# Designing a minibinder against a DUF3223 protein

A valine in one of the target's helices sits where side chains from two binder helices meet. The target is a DUF3223 domain-containing protein from Pseudomonadota, possibly a single domain of it, and the binder has 75 residues. All structures and binding outcomes here come from a prediction model, not from measurement.

Target sequence: MAKAQPIEIAGHEFARKADALAFMKVMLNRYRPGDIVSTVDGAFLVEALKRHPDATSKIGPGVRNFEVRSADYGTQCFWILRTDGSEERFSYKKCV

Starting binder: GEENLSASILRFARSFRRSLRRMRRRGASKRELMRFHYRYMSALWDLYRQGKLTFEQYERLYREAVREFEAVAAQ

Structure prediction before any mutation:
């Protein structure tokens, strides 16, 4: 069996996937729908997004910043605000 | 009432803020400041996961660090 592998995102090393997921869940829940993600958290999310299986299409022409928006069942999720004005949501869970 | 943070954690937080301001005075780029900031964030997260900070203490220190970074980076 393969050992649990650390995950490094933006220079933060997480001992395992669950730690990275917990960190990003805490980050997401700092915001309310309509909030723009801070510059600090946004820089982390750019590095996380590069790990997404669809990273190329999600990033597109470039990421300007991020926003949090409402999702199903009273939840919320991150949205990519691209440099060309287009927008798309992503699942932080797919980034680990 | 105020939750007790250990003296060592309070010193760590003050040291981060002083170091960040010093780096900016010495001409550190925004990228260099961000890297230093993330090393501090990683340490706070580790303390929380180890049970050395409550969630409320972790969130307070996190928000204070973000505010400090934003103030310094805007200079």

Each step makes one or two replacements in the reference, the best binder so far, and is compared with it.

## Around the target's V40 and R30

H37, in binder helix 2, rests against target V40. Would skipping H37V mean missing a better binder? Yes, it is predicted to bind better, and it becomes the reference. Valine only grazes V40, so the gain may come from removing a bulky polar ring beside a hydrophobic side chain.

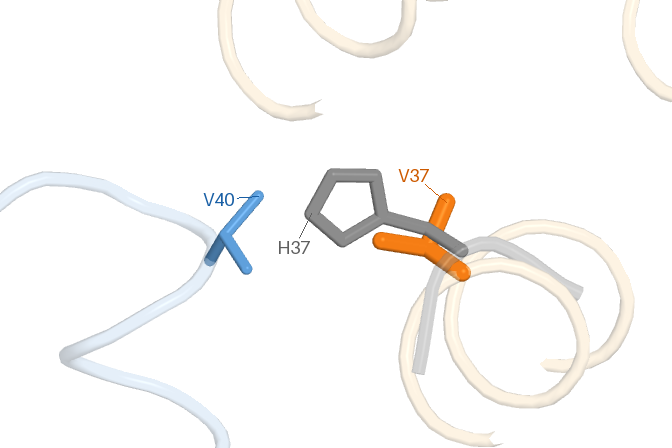
H37V beside target V40, with the old side chain gray, the new one orange and target residues blue. Dashes in these pictures mark polar contacts in a single prediction; the discussion ignores those that don't recur across predictions.

Binder L47 has no steady target contact, while Y62, in helix 3, lies against and hydrogen-bonds to target R30 and D41. Which way do L47M and Y62A together move predicted binding? Sharply downward. No convincing complex emerges. Losing the tyrosine's contacts is the likelier cause, though this step cannot separate the replacements.

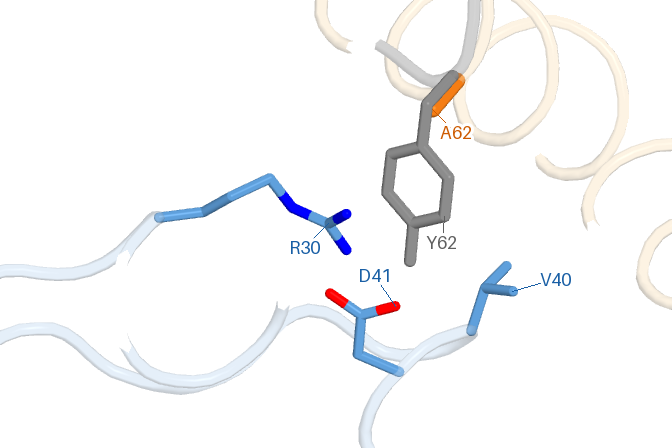
Y62A with target R30, V40 and D41.

F55, in binder helix 3, leans on target V26. What is the consequence of F55Y? Predicted binding is essentially unaltered. Tyrosine just brushes V26, and its hydroxyl apparently offers nothing to this nonpolar neighbour.

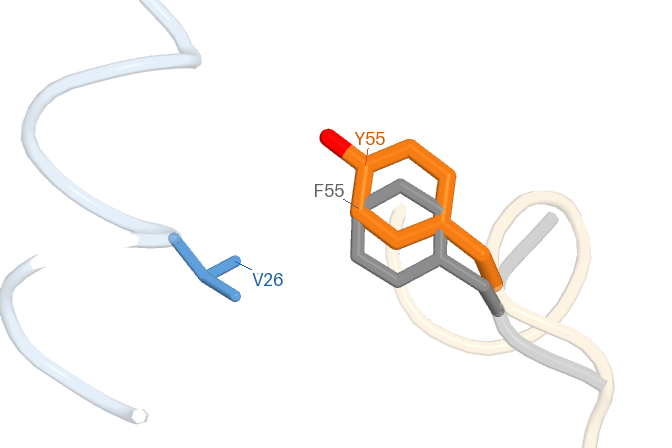
F55Y beside target V26.

Binder S19, in helix 1, has no lasting target contact, and M41, in helix 2, presses on target V40. Should S19T with M41L be avoided? No, the pair boosts predicted binding and joins the reference. T19 stays off the target and L41 only skims V40, so contacts do not explain the gain, and neither replacement can be credited alone.

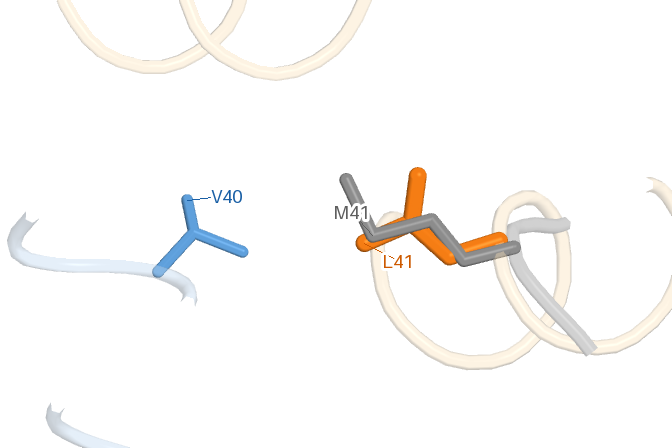
M41L beside target V40.

V66, in binder helix 3, also packs against target V40. Is binding diminished by V66A? No, it is predicted to hold level. Alanine still reaches V40, suggesting that a small nonpolar group suffices, although binder Y38 loses its contact with target A43 and its hydrogen bond to the F44 backbone.

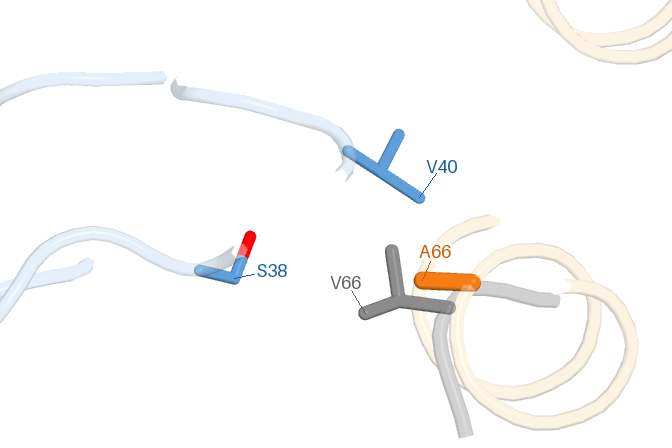
V66A with target S38 and V40.

Binder Y62 now lies against target F23, R30 and D41, hydrogen-bonding to D41. How is the effect of Y62Q best described? As neutral, in the prediction. Glutamine keeps only the packing against R30. Elsewhere, binder D46 gains a hydrogen bond to target H12, and binder M34 leaves target A43. The ring seems dispensable when a fairly long side chain remains.

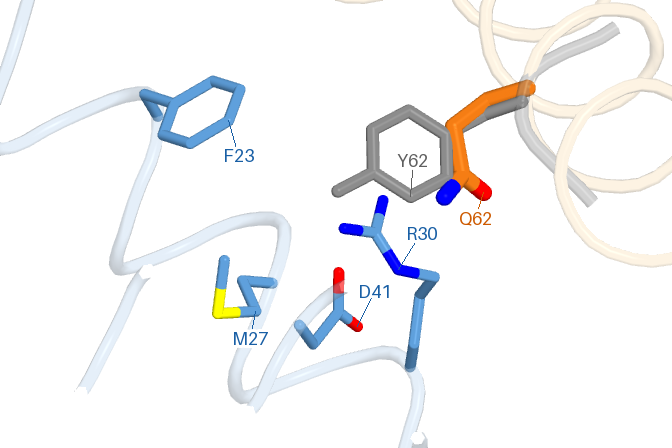
Y62Q with target F23, M27, R30 and D41.

## Charged and polar contacts

R49, in binder helix 2, forms a salt bridge with target D19. Would leaving out R49K forfeit a better binder? No, it is predicted to bind about the same. Lysine preserves the bridge, so either positive group appears to serve.

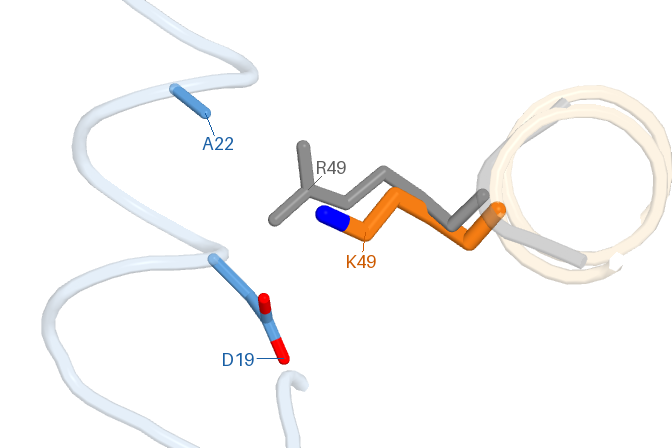
R49K with target D19 and A22.

In binder helix 3, E59 forms a salt bridge with target R30, and E70 grazes target S38. In which direction do E59D and E70Y shift predicted binding? Neither. D59 keeps the bridge, while Y70 settles against target S38 and T39 and hydrogen-bonds to T39's side chain and backbone.

Binder D46 also bonds to target H12, and binder Y38 reaches target F23. However, Y38 loses target A43 and its backbone hydrogen bonds to V40 and F44, and binder R63 nears the like charge of target R30. Gains and losses may cancel.

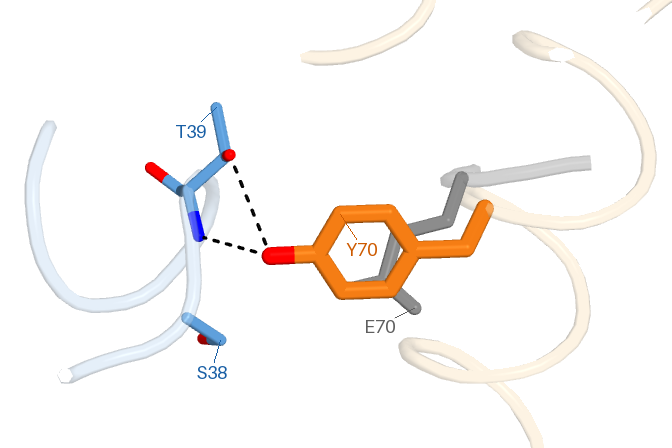
E70Y with target S38 and T39.

D46, in binder helix 2, makes only glancing contact with target H12. What does D46S do to binding? The prediction is unchanged. Serine has no steady target contact, which suggests the aspartate contributes little.

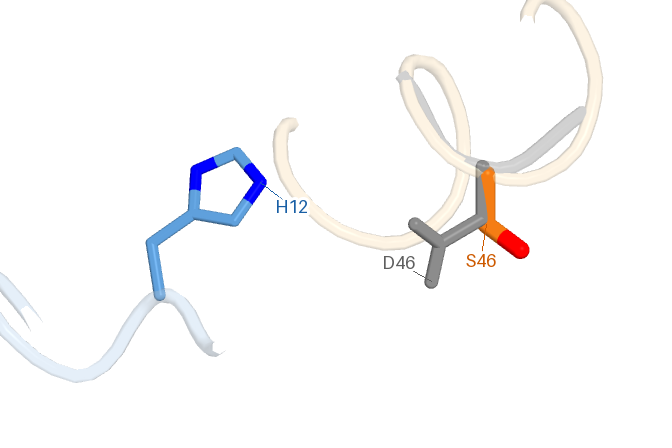
D46S beside target H12.

## Along binder helices 2 and 3

Binder V37 lightly touches target V40. Should V37H be avoided? Yes, predicted binding drops steeply. The restored histidine packs against V40, and binder Y38 loses contact with target A43. As in the first step, closer contact from a polar ring appears unhelpful, though these small shifts do not explain the size of the fall.

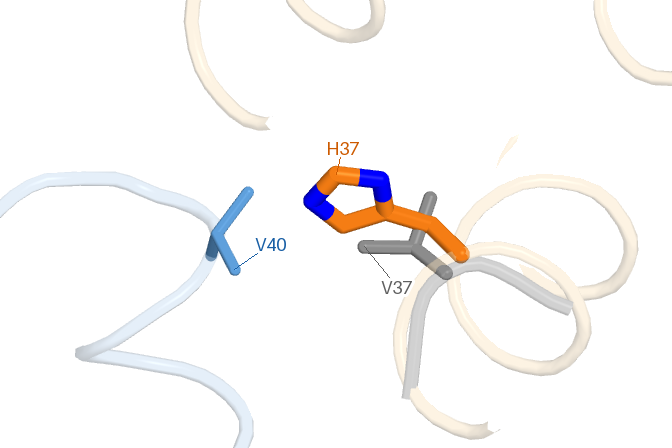
V37H beside target V40.

Binder Y62 still spans target F23, R30 and D41. Is binding diminished by Y62G? Yes, greatly so in the prediction, which finds no reliable binding arrangement. Glycine has no side chain to reach R30, and its flexibility may also weaken helix 3.

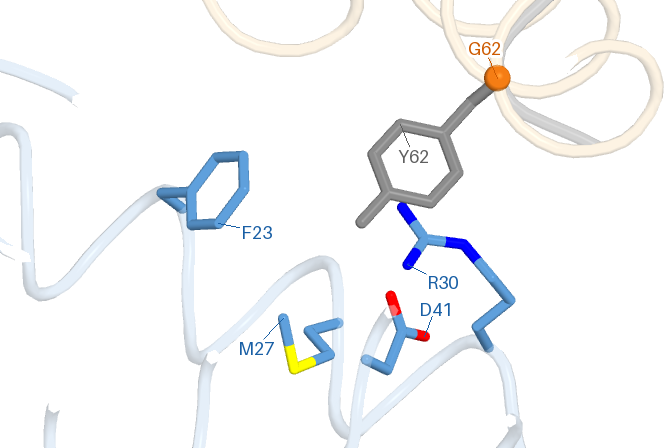
Y62G, laid onto the reference's pose, with target F23, M27, R30 and D41.

Binder S42, in helix 2, touches and hydrogen-bonds to target H12, while binder E70 grazes target S38. How do S42N and E70D fare together? Their predicted effect is neutral. Asparagine keeps both interactions with H12, D70 brushes target T39, and binder F69 gains contact with T39. Either small polar side chain seems able to partner H12.

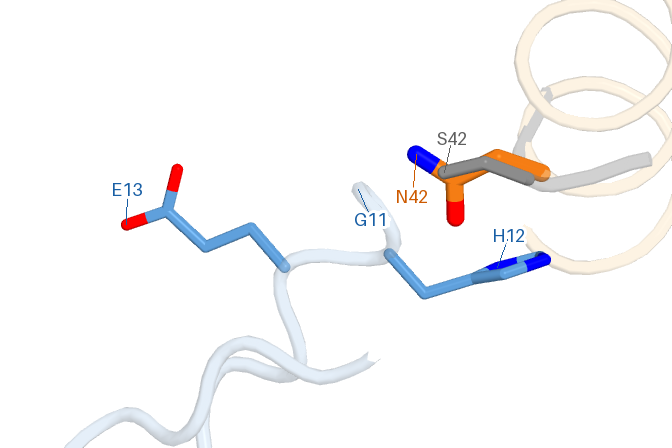
S42N with target G11, H12 and E13.

Binder Y62 retains its packing on target F23, R30 and D41 and its hydrogen bond to D41. Would passing over Y62A, alone this time, mean missing a better binder? No, predicted binding declines severely, and the binder cannot be placed with confidence. L47M is therefore not needed for such a fall. Since alanine suits helices and glutamine is tolerated, lost reach toward R30 is the likely reason.

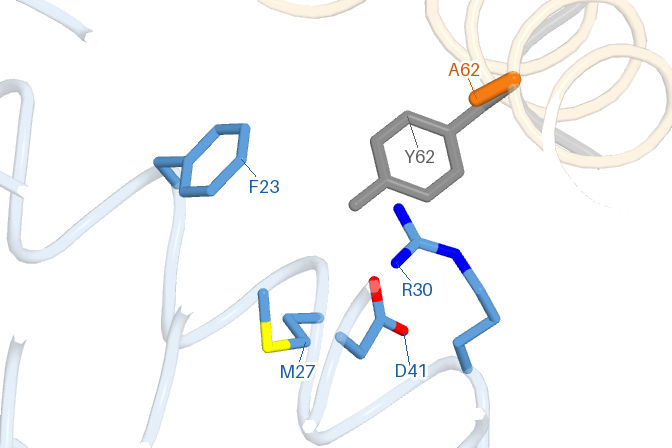
Y62A, laid onto the reference's pose, with target F23, M27, R30 and D41.

K30, in binder helix 2, has no regular target contact. Which way does K30Q move predicted binding? There is no clear shift. Glutamine just reaches target T39, and binder R49 comes near the like-charged target R16. Position 30 seems too peripheral to matter much.

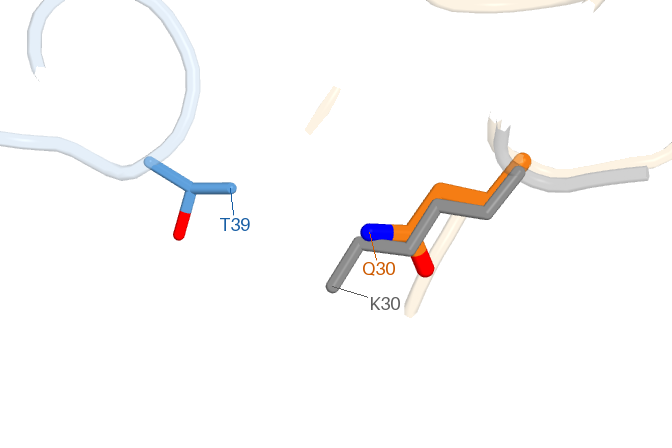
K30Q beside target T39.

## Beside the target's H12 and F14

Y38, in binder helix 2, packs against target A10, A43 and F44 and hydrogen-bonds to the backbones of V40 and F44. What is the consequence of Y38H? Predicted binding is enhanced, and this becomes the reference.

Histidine gives up A10, A43 and the F44 backbone bond. It packs against target H12, V40 and F44, keeps the V40 backbone bond and adds a hydrogen bond to H12. With nitrogens that can donate or accept hydrogen bonds, the smaller ring plausibly links the target's strand and helix better.

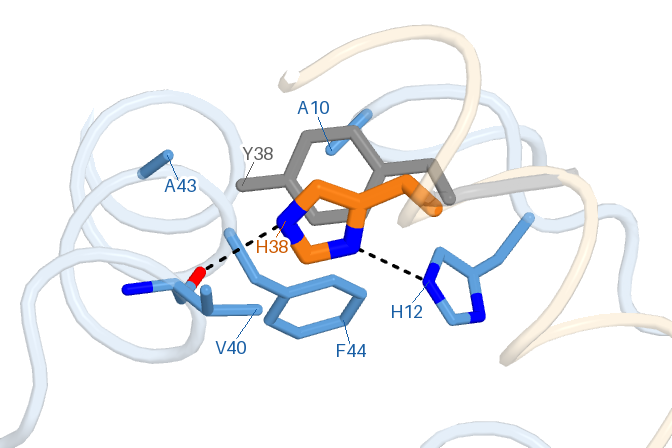
Y38H with target A10, H12, V40, A43 and F44.

W45, in binder helix 2, covers target F14, A22, F23 and V26. Should W45R be avoided? Yes, predicted binding falls heavily, and no credible complex is found. A flexible, charged arginine probably cannot replace a broad aromatic ring on this hydrophobic patch.

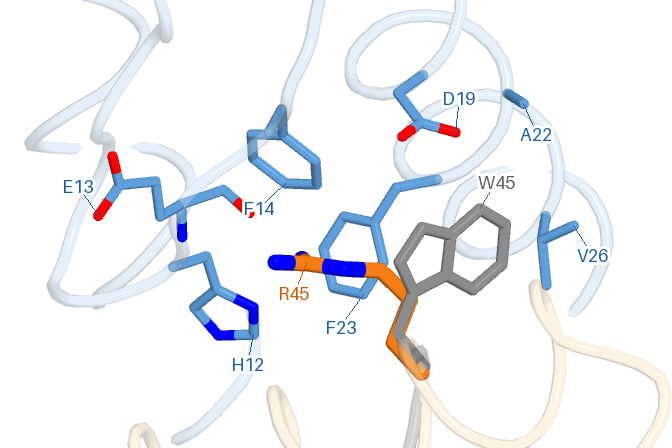
W45R, laid onto the reference's pose, with target H12, E13, F14, D19, A22, F23 and V26.

## The whole interface

The best design carries S19T, H37V, Y38H and M41L. It is predicted to bind far better than the start, with a confidently modelled interface.

Final binder: GEENLSASILRFARSFRRTLRRMRRRGASKRELMRFVHRYLSALWDLYRQGKLTFEQYERLYREAVREFEAVAAQ

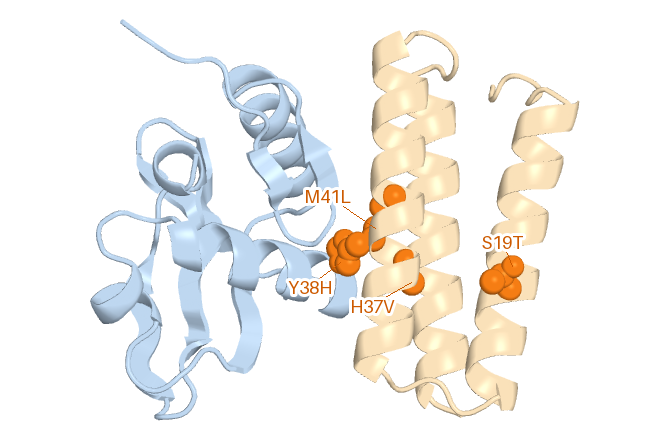
The final complex, with the target pale blue, the binder pale orange and side chains that differ from the start as orange spheres.

What does this target want from a binder? The predictions favor a large aromatic, W45, over the target's F14, A22, F23 and V26, and a side chain at binder position 62 long enough to reach target R30, either tyrosine or glutamine.

Around target V40, they favor nonpolar neighbours: the binder's M34, V37, V66 and F69, with alanine tolerated at 66. L41 is supported only together with T19. At binder position 38, histidine is preferred to tyrosine, linking target H12 to the V40 backbone.

The remaining contacts appear more forgiving. The binder can offer serine or asparagine at 42 for target H12, arginine or lysine at 49 for D19, phenylalanine or tyrosine at 55 for V26, and an acidic residue at 59 for R30. The predictions argue against binder histidine at 37, arginine at 45, and alanine or glycine at 62.